The target is the T9SS type A sorting domain-containing protein from a *Flavobacterium* species, and the chain modelled here may be only one domain of it. Domains of this kind mark proteins for export through the bacterial type IX secretion system. The binder is a nanobody, a single antibody domain that reaches its target mainly through three loops, CDR1, CDR2 and CDR3. All structures and binding outcomes below are computed predictions, not measurements.

Target sequence: DTWNTEFVAALSNENFAFTNFNFYPNPVKDNLKISNNSVIDSVEILSLLGQKMIAKNVNSLETEISLSELSSGIYFVKVSSLGLEKVLKIVKE
Starting binder sequence: QVQLQESGGGLVQPGGSLRLSCAASGSVDSIFLIGWYRQPPGKQREWVATITDEGRLFYADSVKGRFAISRDNAKNTVYLQMNDLKPEDTAVYYCNALSAYGKSWGQGTQVTVSS

Co-folded model of the target and the binder:
Amino acid sequence: DTWNTEFVAALSNENFAFTNFNFYPNPVKDNLKISNNSVIDSVEILSLLGQKMIAKNVNSLETEISLSELSSGIYFVKVSSLGLEKVLKIVKE
Amino acid sequence: QVQLQESGGGLVQPGGSLRLSCAASGSVDSIFLIGWYRQPPGKQREWVATITDEGRLFYADSVKGRFAISRDNAKNTVYLQMNDLKPEDTAVYYCNALSAYGKSWGQGTQVTVSS
């Protein structure tokens, strides 16, 4: 039953935590802006190996993370909201 | 979600070999990285090796030349071939996935290197 599976997956999916989630720019030079309809608990920037490079407690609907100290390359952004996590790949210039 | 199950641990003499397996299930297409970590007795968990979704391989200095990470996409399984094992390699070995849904850990598999 495809629609029942999608409905159940939507209810158990982190979609409730990350509605109207947005991040920009990507590629990013210095500052990454993140916004969400639910409170962002925290943001972590992870290296290509998954190592924590930056961690910030946010407790707000939006935040800005400075990446100016990081080398150019690929990083992952881990965003926590309502006990759920979302991970995105970004390019730092 | 991503679920991980390690296997292949055991007791081995110094200089011996073991191959660990990390079987991934669930949202496996969302995985960016799979890594091996280990926790020696009484010590903090430490990174061992990583394979990316693009096939790039990375190793901690302490295992370079002795350990090899590889992947079988048909089985959704990542392997850690451990050669020339030393008592210092004794640890619980964990695999970890970084996916679109966050980090997932397996339950661990014990590797003991002893005479």

Residues are numbered sequentially along each chain as shown.

The site on the target combines a greasy patch with charged surroundings. Leu46, Phe76 and Val87 lie on strands, and Leu48 and Leu49 sit in a neighbouring loop. Around them are Lys78, Glu85, Lys86 and Lys89. Further off, the target's N-terminal loop offers Trp3.

In the starting model, the binder's Phe32 and Leu33 (CDR1) and Leu98 (CDR3) cover the greasy patch. Trp47 (framework) with Thr50 and Phe58 (CDR2) rests on the leucine loop. Asp53 (CDR2) forms a salt bridge with the target's Lys89, Ala100 (CDR3) pairs backbone to backbone with Val87, and Lys103 (CDR3) hydrogen-bonds to the backbone of Gly50.

**Step 1: valine in place of Thr50**

Q: Thr50 lies in CDR2, against the target's Leu49. Determine whether predicted binding rises after valine replaces it.

A: Yes, it is predicted to rise. The contacts do not show why: Thr50 packs against Leu49, while Val50 only grazes it, and the whole binder settles into a somewhat different pose. Valine is the less polar of the two, which suits a leucine neighbour, but that is only an inference. Val50 joins the parent sequence.

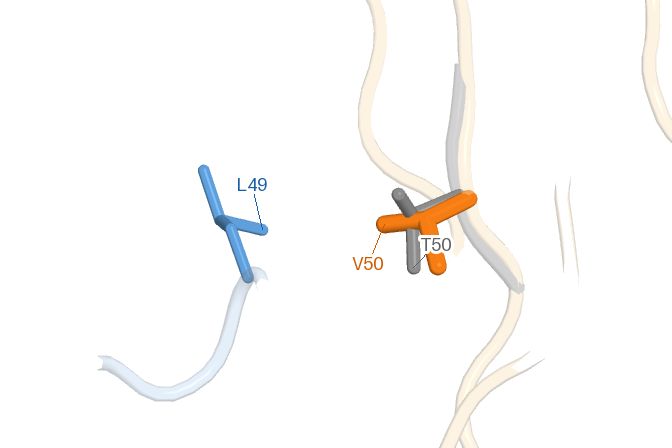
Close-up of valine in place of Thr50, near the target's Leu49, with the old binder laid onto the new pose; the old side chain is gray, the new one orange and the target blue. In every panel, a dashed line is a polar contact in that particular model; some don't hold up in repeat predictions, and the text doesn't count them.

**Step 2: serine in place of Thr52, histidine in place of Arg56**

Q: Both residues are in CDR2. Does this pair of mutations bring about stronger predicted binding than that of the parent sequence?

A: No, binding is predicted to weaken. In the parent, Thr52 and Arg56 each touch the target's Leu48 lightly; Ser52 and His56 hold no steady contact, and the pose shifts. Both replacements are smaller, so shorter reach may be the cause. The two mutations come together, so neither can be blamed alone. The parent sequence stays as it was.

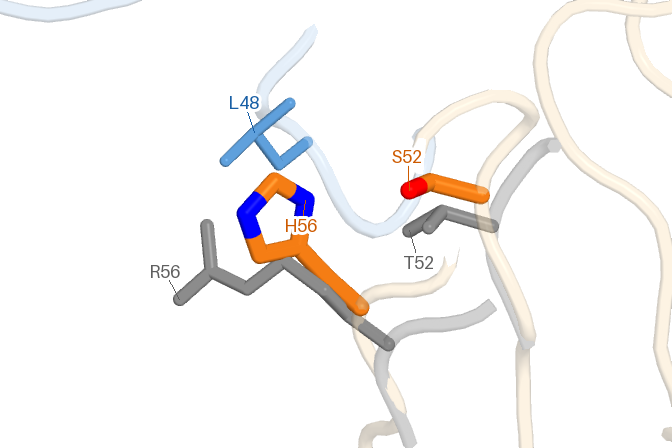
Close-up of serine in place of Thr52 and histidine in place of Arg56, with the target's Leu48.

**Step 3: tyrosine in place of Ile31, tryptophan in place of Leu98**

Q: Ile31 is in CDR1 and Leu98 in CDR3. If these two mutations were the only difference from the parent sequence, would predicted binding remain the same?

A: No, it would be expected to decrease. Position 31 has no steady target contact before or after. Trp98 keeps Leu98's contacts with Leu46, Phe76 and Val87 and adds Gly50, but the pose moves. Leu33 and Trp47 lose Leu49, and Asp53 loses its salt bridge with Lys89. In return, Phe32 gains Leu88, Leu33 gains Ile74, and Tyr37 hydrogen-bonds to the backbone of Leu48. The lost charge pairing may outweigh these gains, though the pair leaves the responsible mutation unknown. The parent sequence is unchanged.

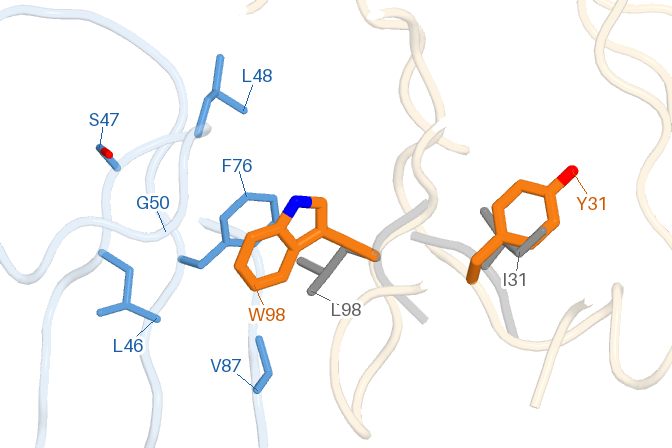
Close-up of tyrosine in place of Ile31 and tryptophan in place of Leu98, with the target's Leu46, Ser47, Leu48, Gly50, Phe76 and Val87 and the old binder laid onto the new pose.

**Step 4: tyrosine in place of Asp53**

Q: Asp53, in CDR2, faces the target's Lys89. Rate tyrosine here as a modification to the binder's binding.

A: Harmful, most likely, and by a wide margin. Asp53 forms a salt bridge with Lys89. With Tyr53 the model settles on no reliable placement, so its new contacts cannot be read. Tyrosine has no negative charge to offer the lysine, which probably contributes to the loss. Asp53 remains in the parent.

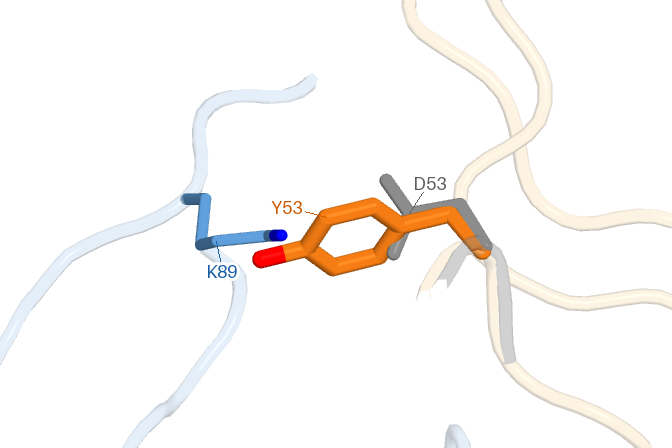
Close-up of tyrosine in place of Asp53, with the target's Lys89 and the variant laid onto the earlier design's pose.

**Step 5: methionine in place of Leu33**

Q: Leu33, in CDR1, sits over the greasy patch. Is the methionine variant expected to keep, gain or lose binding to the target?

A: It is likely to lose binding, and heavily. Leu33 packs against the target's Leu48, Leu49 and Phe76, whereas the methionine variant gives no trustworthy pose to compare. Methionine is also nonpolar, so a change in polarity is not an obvious cause, and the contacts do not settle the matter. Leu33 stays.

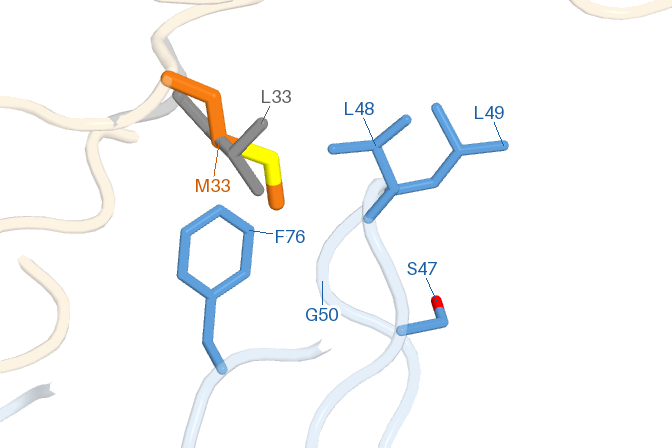
Close-up of methionine in place of Leu33, with the target's Ser47, Leu48, Leu49, Gly50 and Phe76.

**Step 6: tryptophan in place of Asp53**

Q: Back at the CDR2 position facing Lys89, determine whether predicted binding rises when tryptophan replaces Asp53.

A: No, it is predicted to fall sharply. The salt bridge with the target's Lys89 is again the contact at stake, and again the model finds no dependable pose for the variant. Like tyrosine, tryptophan is a large aromatic without a negative charge, so the same inference fits both. Asp53 is kept.

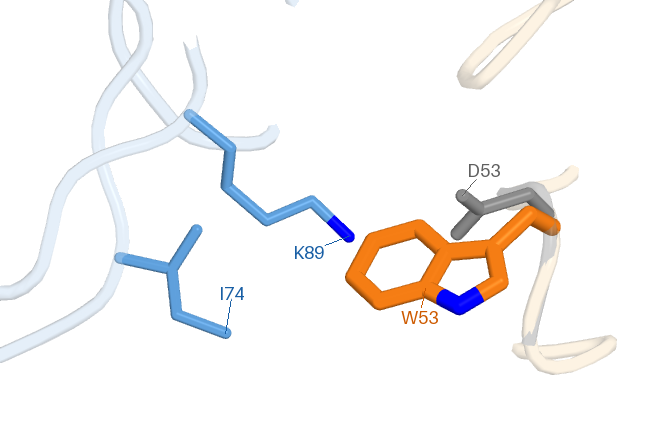
Close-up of tryptophan in place of Asp53, with the target's Ile74 and Lys89 and the variant laid onto the earlier design's pose.

**Step 7: glutamate in place of Asp53**

Q: Does glutamate at this same position bring about stronger predicted binding than that of the parent sequence?

A: Yes, stronger binding is predicted. Glu53 keeps the salt bridge with the target's Lys89. Glutamate carries the same negative charge on a side chain one carbon longer, and the extra length may suit the lysine, though the contact itself reads the same before and after. Glu53 is carried forward alongside Val50.

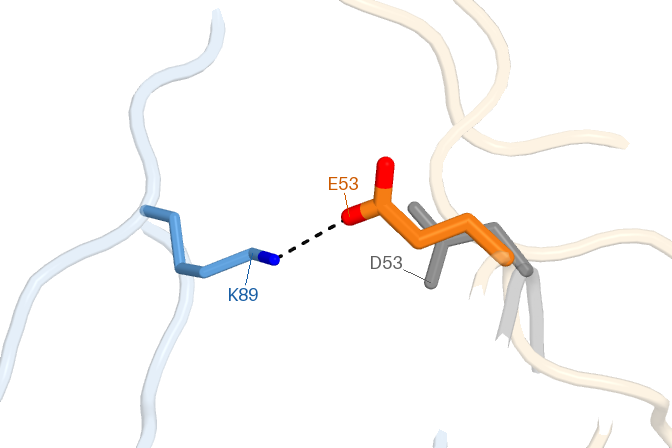
Close-up of glutamate in place of Asp53, with the target's Lys89.

**Step 8: histidine in place of Phe58, glutamine in place of Lys103**

Q: Phe58 is in CDR2 and Lys103 in CDR3. If these two mutations were the only difference from the parent sequence, would predicted binding remain the same?

A: No, it would be expected to increase. His58 packs on the target's Leu49, as Phe58 does. Lys103 lightly touches Leu46, Gly50, Lys78 and Glu85; Gln103 instead hydrogen-bonds to Lys78, and its backbone hydrogen-bonds to Glu85. Removing a positive charge from beside Lys78 may help. Elsewhere, Val50 gains packing on Leu49, while the binder's Glu54 gives up a salt bridge with Lys89. Credit cannot be divided between the two mutations, and both enter the parent sequence.

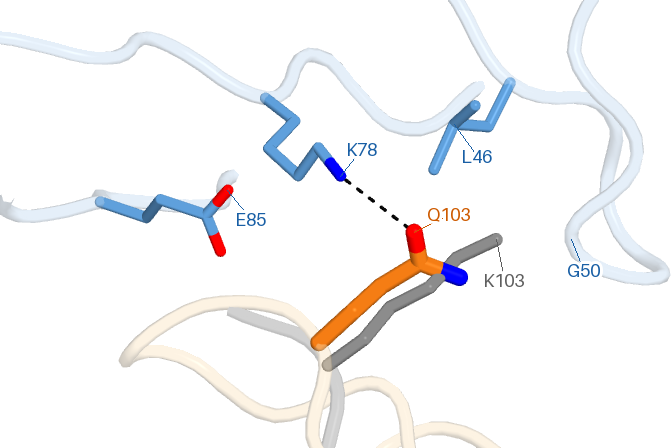
Close-up of glutamine in place of Lys103, with the target's Leu46, Gly50, Lys78 and Glu85.

**Step 9: arginine in place of Ser99**

Q: Ser99 is in CDR3, at the edge of contact with the target. Rate arginine here as a modification to the binder's binding.

A: Harmful, most likely, and severely so. Yet the listed contact is the same for both residues, a light touch on the target's Val87, so the contacts do not explain the drop. Arginine is much larger than serine and charged, which may be costly beside a nonpolar valine. Ser99 stays.

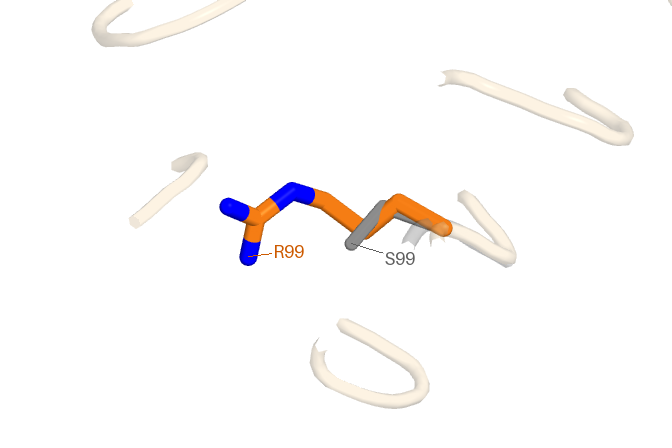
Close-up of arginine in place of Ser99, with the old binder laid onto the new pose; no target residue is close enough to be drawn.

**Step 10: glutamate in place of Gln103**

Q: Gln103, in CDR3, hydrogen-bonds to the target's Lys78. Is the glutamate variant expected to keep, gain or lose binding?

A: It is likely to gain binding. Glu103 forms a salt bridge with Lys78 where Gln103 has a hydrogen bond, and the backbone hydrogen bond to Glu85 remains. A negative charge opposite a lysine is a natural match, and may outweigh the packing on Leu49 that Trp47 and Val50 lose. Here the mutation stands alone, so the predicted gain belongs to it. Glu103 enters the parent sequence.

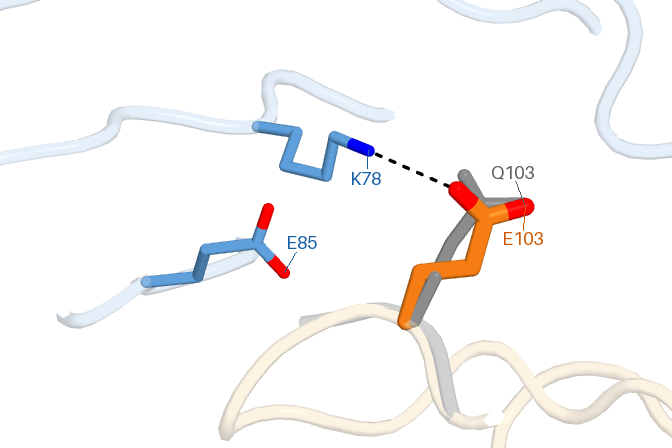
Close-up of glutamate in place of Gln103, with the target's Lys78 and Glu85 and the old binder laid onto the new pose.

**Step 11: glycine in place of Phe32, lysine in place of Tyr101**

Q: Phe32 is in CDR1 and Tyr101 in CDR3. Determine whether predicted binding rises after both are replaced.

A: No, it is predicted to fall steeply. Phe32 packs on the target's Phe76, Val87 and Lys89, while Tyr101 only brushes Asn13 and Glu85. The double mutant has no pose firm enough to read. Glycine has no side chain to cover the greasy patch, a likely contributor, but the pairing leaves the share of each mutation open. Both original residues stay.

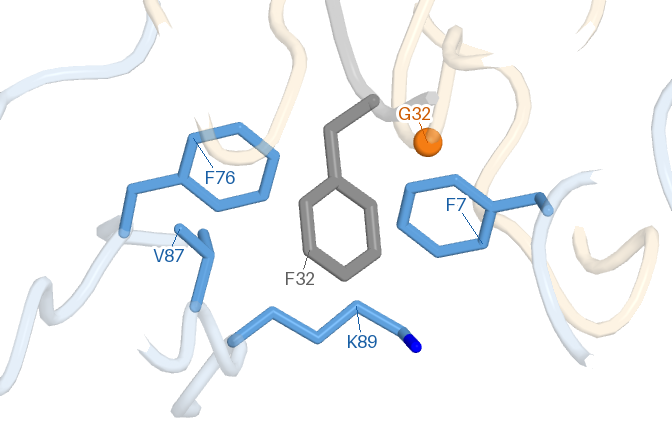
Close-up of glycine in place of Phe32, with the target's Phe7, Phe76, Val87 and Lys89.

**Step 12: lysine in place of Gly102**

Q: Gly102 lies in CDR3, lightly touching the target's Glu85 and Val87. Does lysine here bring about stronger predicted binding than that of the parent sequence?

A: No, binding is predicted to weaken greatly. Lysine could in principle pair with the acidic Glu85, but the model reaches no reliable pose that would show it. A long, charged side chain where glycine has none may simply be too much to fit. Gly102 is retained.

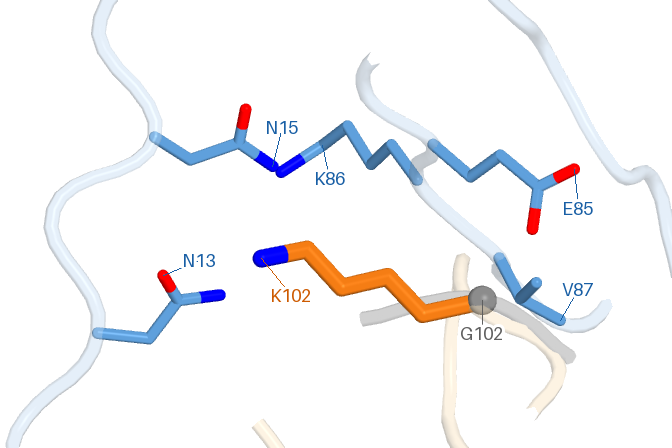
Close-up of lysine in place of Gly102, with the target's Asn13, Asn15, Glu85, Lys86 and Val87 and the variant laid onto the earlier design's pose.

**Step 13: valine in place of Leu33**

Q: If valine in place of Leu33, in CDR1, were the only difference from the parent sequence, would predicted binding remain the same?

A: No, it would be expected to decrease. Val33 still packs on the target's Leu49 and Phe76 but loses Leu48, and Phe32 lets go of Lys89. Trp47 and Val50 pick up packing on Leu49, evidently without making up the difference. Valine is nonpolar but smaller, so reduced coverage is a reasonable inference. Leu33 stays.

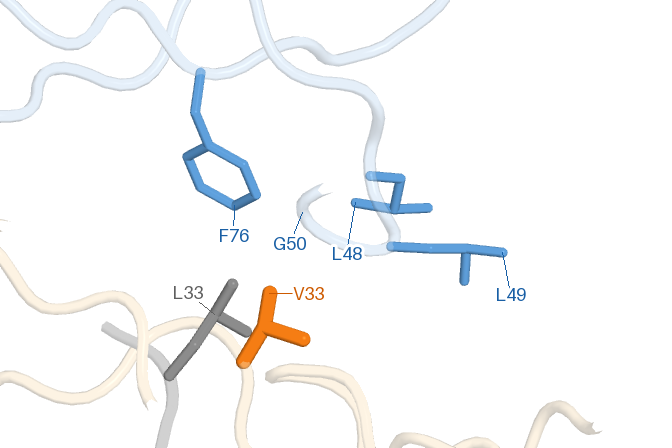
Close-up of valine in place of Leu33, with the target's Leu48, Leu49, Gly50 and Phe76.

**Step 14: leucine in place of Ile31**

Q: In the current parent, Ile31 of CDR1 packs on the target's Trp3. Rate leucine here as a modification to the binder's binding.

A: Harmful, most likely. Leu31 has no steady target contact, so the packing on Trp3 is gone, although Trp47 and Val50 gain packing on Leu49. Leucine and isoleucine match in size and polarity, so the difference probably lies in their branching. Ile31 is kept.

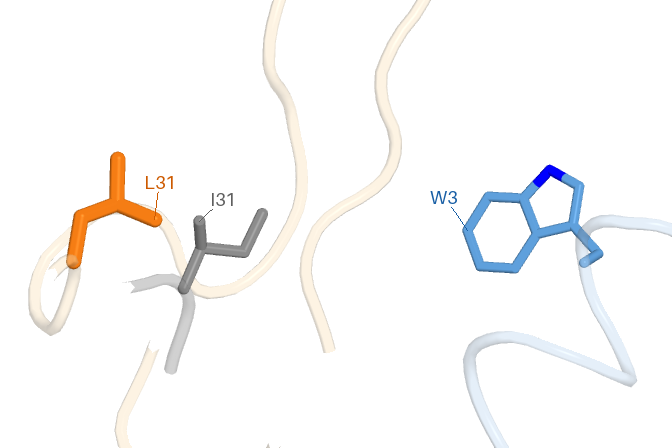
Close-up of leucine in place of Ile31, with the target's Trp3.

**Step 15: tryptophan in place of Ala100**

Q: Ala100, in CDR3, pairs through its backbone with the target's Val87. Is the tryptophan variant expected to keep, gain or lose binding?

A: It is likely to lose binding. The backbone-to-backbone hydrogen bond with Val87 survives, so the listed contacts do not account for the loss. The bulk of tryptophan in place of a very small side chain is a possible cause. Ala100 remains.

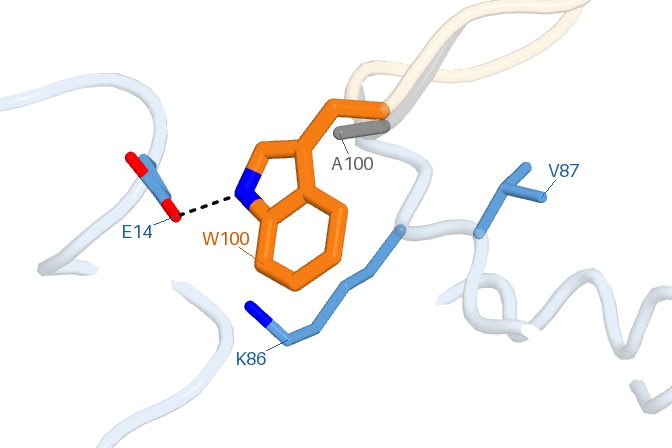
Close-up of tryptophan in place of Ala100, with the target's Glu14, Lys86 and Val87.

**Step 16: isoleucine in place of Val50, glutamate in place of Tyr101**

Q: Val50 is in CDR2 and Tyr101 in CDR3. Determine whether predicted binding rises after this pair of mutations.

A: No, it is predicted to fall. Ile50 packs on the target's Leu49, which Val50 only grazes, and Trp47 gains the same contact. Glu101 touches Asn13 and Glu85 lightly, just as Tyr101 does. Placing a negative charge near the acidic Glu85 may be the cost, but the two mutations are not separated. The parent sequence keeps Val50 and Tyr101.

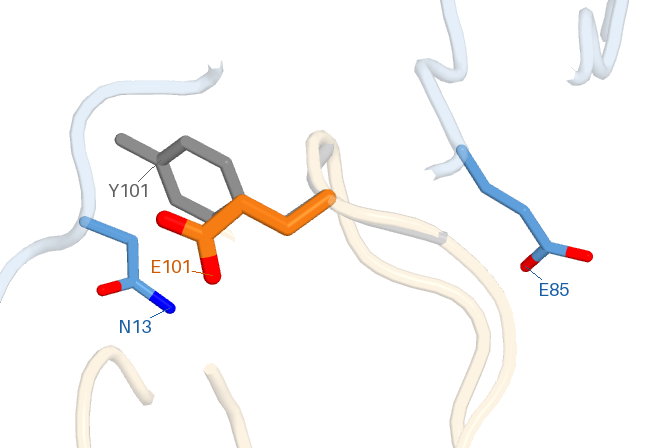
Close-up of glutamate in place of Tyr101, with the target's Asn13 and Glu85.

**The final design**

The best design overall is the parent sequence set at step 10. It differs from the start by Val50, Glu53, His58 and Glu103, and its predicted binding is far better.

Final binder sequence: QVQLQESGGGLVQPGGSLRLSCAASGSVDSIFLIGWYRQPPGKQREWVAVITEEGRLHYADSVKGRFAISRDNAKNTVYLQMNDLKPEDTAVYYCNALSAYGESWGQGTQVTVSS

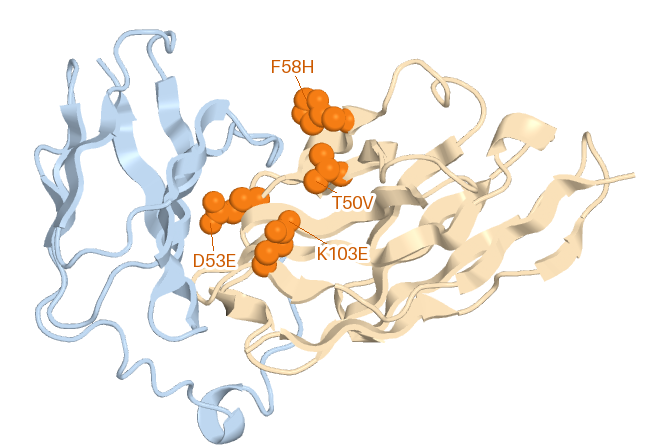
The whole final complex, with the target in pale blue, the binder in pale orange and the side chains that differ from the start as orange spheres.

**What this target wants from a binder**

The predictions favor a greasy centre flanked by negative charge. At the centre, Leu33 is the best residue tried, since both methionine and valine lose. Phe32 and Leu98 cover the same patch, but each was changed only alongside another residue, so the case for keeping them is less certain.

Around that centre, the target's lysines reward acidic side chains. Position 53 favors glutamate over aspartate to meet Lys89, and both aromatics fail there. Position 103 favors glutamate over glutamine to meet Lys78.

Position 50 favors valine over threonine, while isoleucine was tested only within a losing pair. Histidine at 58 arrived in a winning pair, so its own worth is unproven. Ile31 beats leucine where it meets Trp3. In the final model, Val28, Ile34 and Arg71 also pack on that tryptophan, and Asn73, Ala74 and Asn76 bond with the target's N-terminal loop.

What the predictions advise against is bulk in CDR3 where the binder is small: arginine at 99, tryptophan at 100 and lysine at 102 all lose.